Interviewer: What surface does this nanobody cover on its target, a DUF1573 domain-containing protein from Thermoplasmata?

The target sequence is: MKGRNGKVMVAIVLSALFASSMNITGTSASTMSHHNNDFELYIEGGIGLTIGAINYGNHTLQVNFTITVGIIRPPMSGEFYVPPGQGHELRIINPFSLPLPITVTLSAENESITRSGIVIFIFVIFFD

The starting nanobody is: EVQLVESGGGVVQPGRSLRLSCAASGFTVSDYNMHWVRQAPGKGLEWIGYITDEGVKFYNPSLKSLVTISRDDSTNTLYLQMNSLRAEDTAIYYCAKGRDGGPYFYPEKFIDYWGKGTLVTVSS

Co-folded model of the target and the binder:
Amino acid sequence: MKGRNGKVMVAIVLSALFASSMNITGTSASTMSHHNNDFELYIEGGIGLTIGAINYGNHTLQVNFTITVGIIRPPMSGEFYVPPGQGHELRIINPFSLPLPITVTLSAENESITRSGIVIFIFVIFFD
Amino acid sequence: EVQLVESGGGVVQPGRSLRLSCAASGFTVSDYNMHWVRQAPGKGLEWIGYITDEGVKFYNPSLKSLVTISRDDSTNTLYLQMNSLRAEDTAIYYCAKGRDGGPYFYPEKFIDYWGKGTLVTVSS
């Protein structure tokens, strides 16, 4: 699986392929989730940003999020709703290639997860 | 031809609510990101938020408790509900159309059309 990376000299610092647990591919190594009996929240990096929730409960789940990219713009926040027994996810892609910091918080019913990392080109790399 | 016409502005007392409308023509609002942006006197543009084609709402966190963005697809109209208005909410409020319907990290970079704005003055 160590094919020729689309590595770019600009992104060499990522040596994106050094740790399988920090892989740019956006698999489970890029995913942080919070799970209990009623729902699961998750934040996934890789190609773009994926945030989502799975609602195991019996009422509609309101999921709140905050996304901060860079330092000049104010953060953005919002919400989405997940009906009982369903999942919902948002995928956010930005082809802009400059390295910028990113922080993402996802919360529901007093539970939350937060991840921080960088955006470079089309990739989101979380440091945890 | 794409057109965006804001309405509903005017003079209101502090603590009151106001709903702004943005009538769109030349495109279907539910196919695109639709934005609200404001500019207070002597200040730069302050982005309020947007609603995606799927109806997901993104807000400036400092304003999220004061505003709600919605749309009515049957009338091709975008709305901004503002509550508990304060003097500092005095501004020109603009409706704007995004180039695409999906969420972006830099949504303002993808605005392709702007309305002319409607003035809201909050004063006693």

Designer: It covers a largely hydrophobic set of strands and their neighboring loops, mostly using its own CDR2 and CDR3 loops. All structures and effects here are computed, not measured in an experiment.

Interviewer: In CDR2, K57 brushes target F65, S77, G78 and E79. What does K57E do?

Designer: It is expected to reduce affinity, so lysine stays. The mutant has no reliable pose, but its new negative charge may repel target E79.

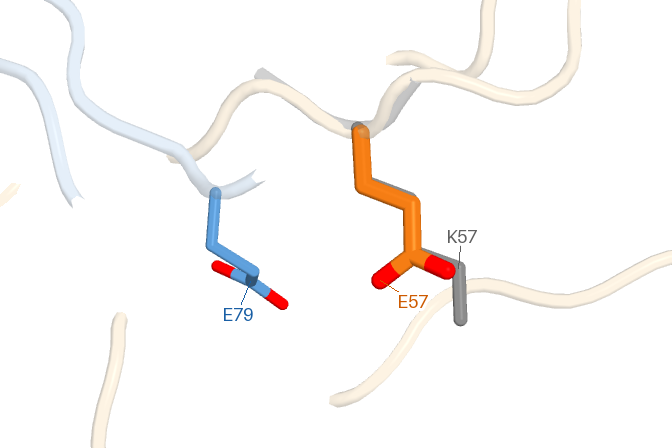
K57E overlaid on the earlier pose near target E79, with the old side chain gray, the new one orange and the target blue. These views use one predicted model apiece and draw its polar contacts as dashes; the text counts only contacts that most of the models share.

Interviewer: Binder F58 rests against target F65, M76 and I92. What about F58L?

Designer: That is predicted to destabilize the complex and is dropped. Its placement is uncertain, though leucine plausibly fills this hydrophobic patch less fully than a ring.

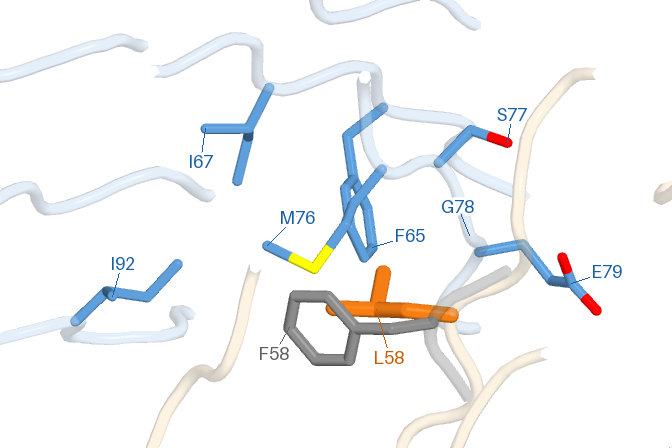
F58L overlaid on the earlier pose, with target F65, M76 and I92.

Interviewer: In CDR3, F105 sits among target L49, V69, I92, N94, I102, V119 and V124, with a backbone hydrogen bond to R73. And F105E?

Designer: The mutation is expected to reduce affinity, and phenylalanine remains. No dependable pose emerges, but burying a charge among mostly nonpolar residues is probably costly.

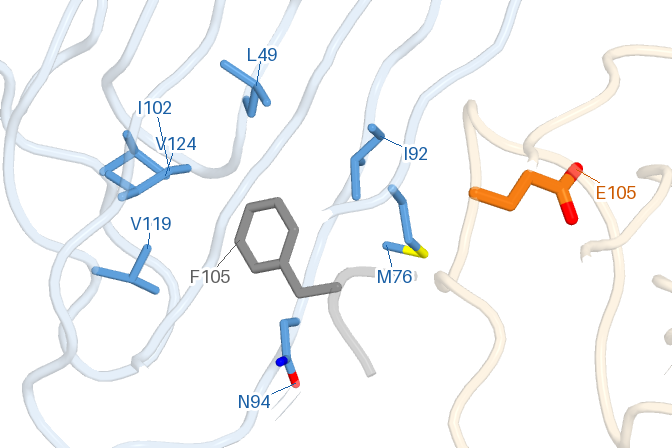
F105E overlaid on the earlier pose, with target L49, I92, I102 and V124.

Interviewer: Binder E108 forms a salt bridge with target R73. How does E108Q fare?

Designer: It is predicted to destabilize the complex, so the starting sequence remains the working design. The mutant cannot be placed confidently; the likely cost is that neutral glutamine cannot form a salt bridge.

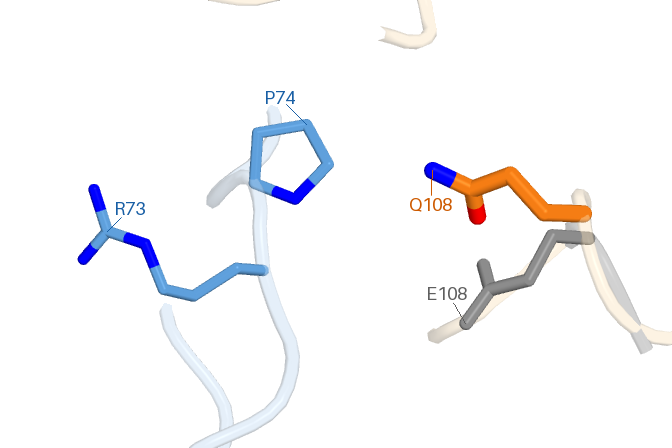
E108Q beside target R73 and P74.

Interviewer: Binder G55 has no consistent target contact. What happens with G55L?

Designer: It is expected to enhance affinity and joins the working design. Leucine only grazes target E79, so the contacts don't explain the gain.

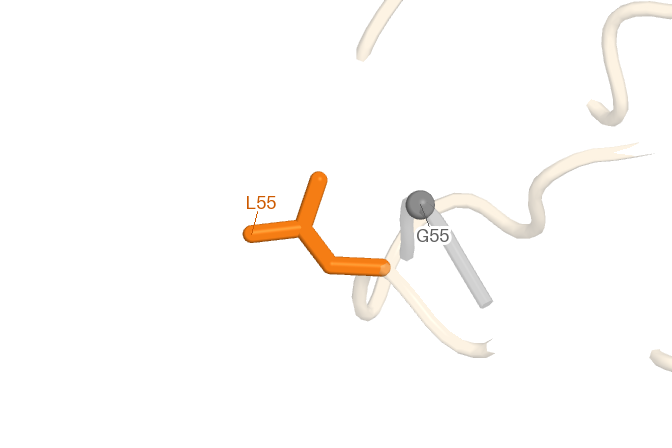
G55L, with no target residue close enough to draw.

Interviewer: Binder E54 lightly touches target K2, H88 and E89. And E54L?

Designer: This mutation is expected to reduce affinity and is left out. Leucine makes no lasting contact, although binder F105 gains a backbone hydrogen bond to target R73. An acid may suit this polar edge better.

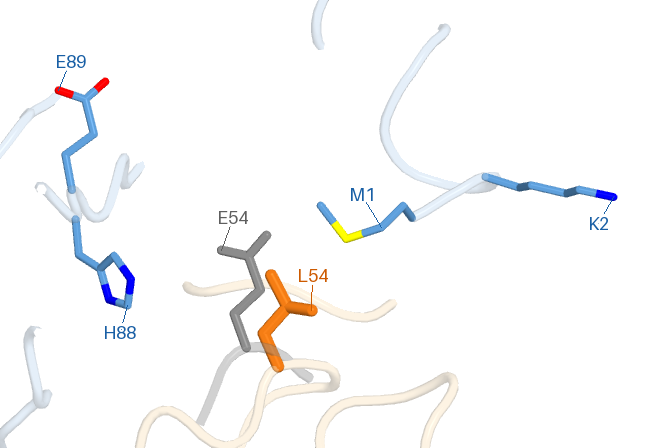
E54L near target K2, H88 and E89.

Interviewer: Binder K57 now lies against target E79, their backbones hydrogen-bonded. Binder R99 and G101 graze target N5 and G3 respectively, and binder P103 rests on target L90 and I92. What about K57R, R99I, G101N and P103Y together?

Designer: They are predicted to stabilize the complex, and all four are carried forward. R57 keeps lysine's contacts, I99 has no steady partner, and N101 brushes target G3 and R4. Y103 keeps proline's contacts and adds a backbone-to-backbone hydrogen bond with target I93, while binder K64 loses target S77. The new bond may help, but this mutant cannot apportion credit.

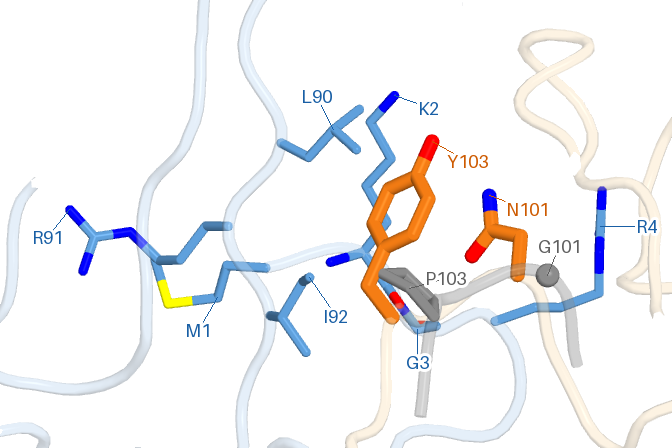
P103Y and G101N with target G3, R4, L90 and I92.

Interviewer: With Y103 on target L90 and I92 and bonded to I93, what does Y103I do?

Designer: It is expected to reduce affinity, so tyrosine stays. Isoleucine preserves those contacts, while binder F58 trades target I92 for M76. A broad ring may fit better than a branched chain, but the contacts don't settle it.

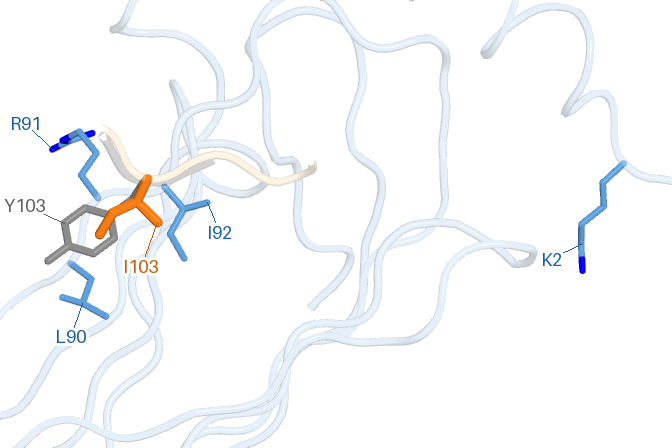
Y103I with target L90, R91 and I92.

Interviewer: Binder T52 makes no steady contact with the target. How about T52S?

Designer: Serine is predicted to stabilize the complex and is adopted. It has no steady contact either, but binder F58 now reaches target M76. Removing a methyl group may let CDR2 settle differently.

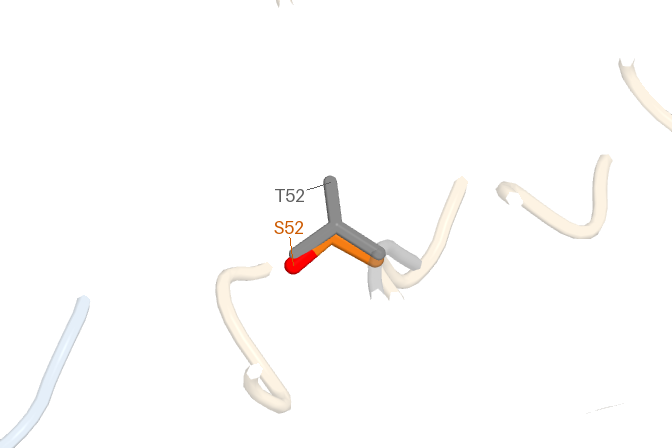
T52S, with no target residue near enough to show.

Interviewer: Binder K109 also lacks a regular target partner. And K109L?

Designer: Predicted affinity is about unchanged, and lysine stays. Leucine finds no partner either, which may explain the indifference, although binder F58 loses target M76.

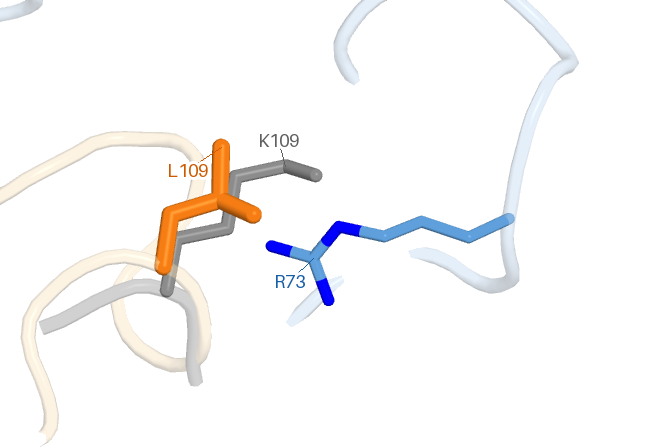
K109L near target R73.

Interviewer: Binder F105 now touches target L49, I67, V69, I92, I93, N94, I102 and V124, and pairs backbones with I93. What about F105I?

Designer: It is expected to reduce affinity and is set aside. Isoleucine keeps the backbone bond but packs against only target V69, I92 and N94, while binder F110 picks up target P95. The pocket apparently needs reach as well as hydrophobicity.

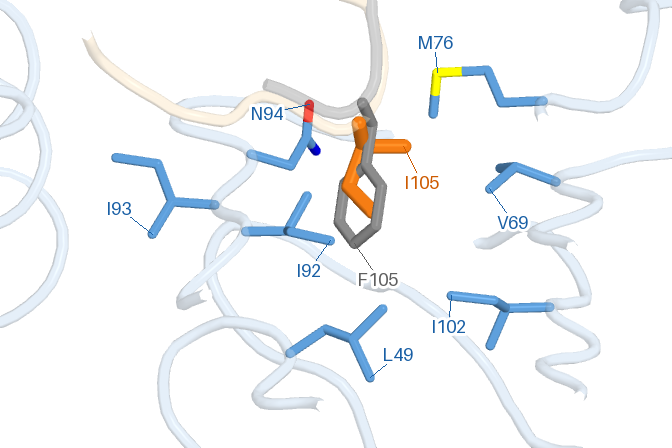
F105I among target L49, V69, I92, N94 and I102.

Interviewer: Binder Y103 now lies against target R4, L90 and I92, with backbone hydrogen bonds to N5 and I93. What does the reversion Y103P do?

Designer: It is predicted to destabilize the complex greatly, so tyrosine is retained. Proline keeps only target L90 and I92. Binder Y104 loses its packing and F105 its backbone bond with target I93, and binder E54 stops packing against target R4, though binder F58 gains target L90. Proline, rigid and lacking an amide hydrogen, probably disrupts the backbone pairing. This suggests that P103Y contributes to the earlier combined gain.

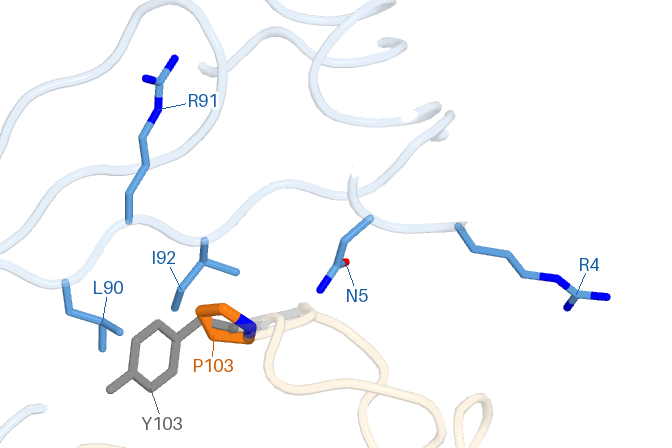
Y103P with target R4, N5, L90 and I92.

Interviewer: Binder D53 forms a salt bridge with target R4, and binder D100 rests on target N5. At target E79, binder L55 grazes while R57 packs and pairs backbones. What about D53T, L55Y, R57G and D100S?

Designer: Together they are expected to reduce affinity sharply, and none is kept. T53, Y55 and S100 make no steady contacts, and G57 retains just the backbone bond. Binder E54 also loses its packing and salt bridge with target R4, while binder F58 gains target L90. Losing both bridges is a plausible cause, though no mutation is isolated.

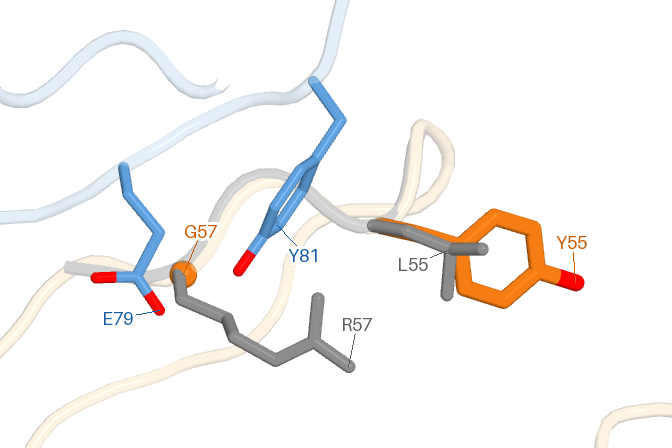
R57G and L55Y with target E79 and Y81.

Interviewer: Binder D100, G102 and Y103 all engage target N5, the tyrosine also meets target R4, L90, I92 and I93, and binder E108 pairs with target R73. How do D100S, G102S, Y103A and E108R fare?

Designer: The combination is predicted to destabilize the complex severely and is discarded. Without a trustworthy pose, I can only suspect the missing ring and repulsion between binder R108 and target R73.

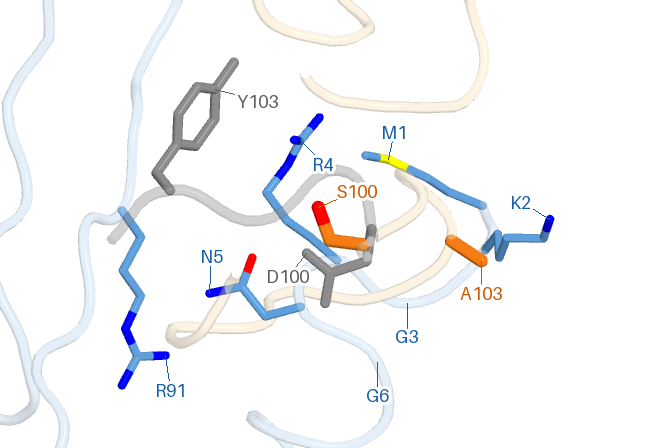
Y103A and D100S overlaid on the earlier pose, with target R4, N5 and R91.

Interviewer: Binder D53 and E54 form salt bridges with target R4, and binder N101 has a backbone hydrogen bond to it. E54 also touches target H88, and binder Y104 lies on target N5 and I93. And D53T, E54S, N101Y and Y104S?

Designer: They are expected to reduce affinity, so the working design stands. T53 and Y101 lose steady contact, S54 skims target H88, and S104 hydrogen-bonds to target N94. Binder F58 loses target M76 and I92, and binder Y103 its bond to target I93. Releasing target R4 may again matter, but the effects cannot be separated.

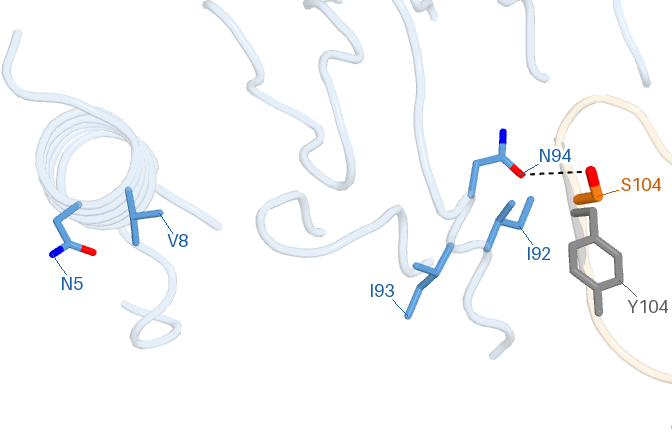
Y104S with target N5, I93 and N94.

Interviewer: Returning to the salt bridge between binder E108 and target R73, what does E108D do?

Designer: The complex is predicted to be about equally stable, and glutamate stays. Aspartate keeps the bridge, and binder K64 regains target S77. Taken with E108Q, this suggests that charge matters more than length.

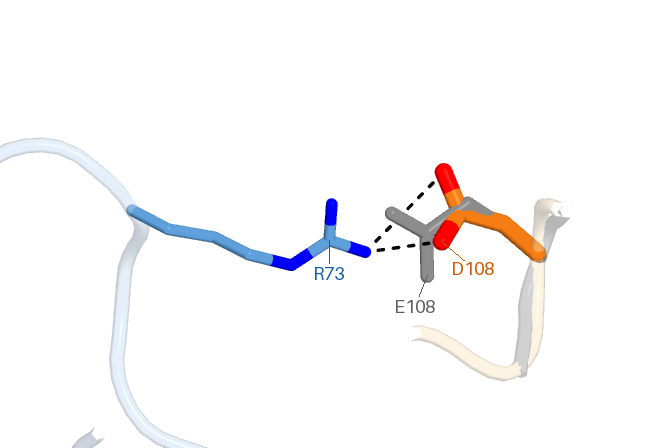
E108D beside target R73.

Interviewer: Binder Y106 leans on target R73 and P95. What about Y106F?

Designer: Expected affinity hardly changes, so tyrosine remains. Phenylalanine keeps target R73 but loses P95, suggesting that the ring suffices without its hydroxyl.

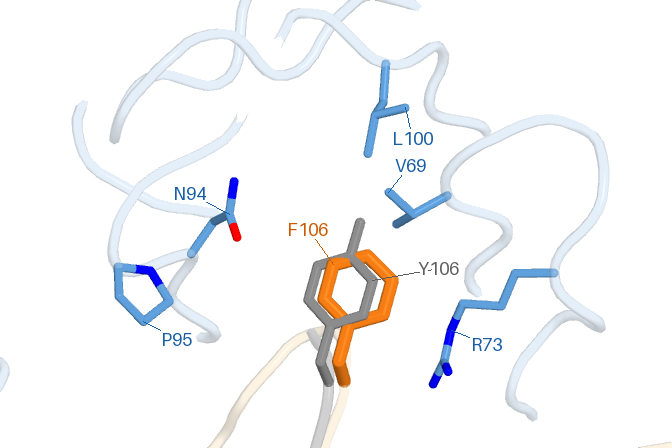
Y106F with target R73, N94 and P95.

Interviewer: Which design comes out best?

Designer: The one carrying T52S, G55L, K57R, R99I, G101N and P103Y. Together these are expected to enhance affinity greatly over the start, although confidence in the modelled interface is moderate.

Its sequence is: EVQLVESGGGVVQPGRSLRLSCAASGFTVSDYNMHWVRQAPGKGLEWIGYISDELVRFYNPSLKSLVTISRDDSTNTLYLQMNSLRAEDTAIYYCAKGIDNGYYFYPEKFIDYWGKGTLVTVSS

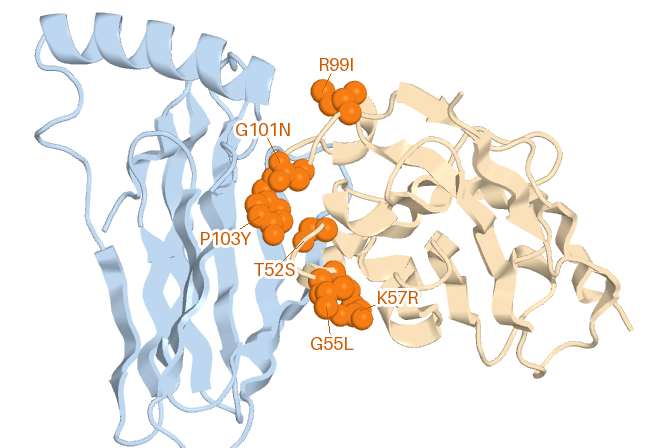
The final complex, with the target pale blue, the binder pale orange and side chains that differ from the start as orange spheres.

Interviewer: So what does this target want from a binder?

Designer: The predictions favor aromatic side chains on its hydrophobic surface: binder F58 against target F65, M76 and I92, binder Y103 over target L90 and I92, and binder F105 reaching target L49, I102 and V124. They also favor backbone pairing, from binder positions 103 and 105 to target I93 and from 57 and 59 to target E79 and S77.

Around that core, they favor acids at binder 53 and 54 for target R4, either acid at 108 for target R73, and a basic residue at 57 beside target E79. Serine at 52 and leucine at 55 help, perhaps indirectly, while 106 and 109 tolerate the mutations tried. They argue against trading the core rings for smaller side chains, placing proline at 103 or an acid at 57 or 105, and removing the acids that face the target's arginines.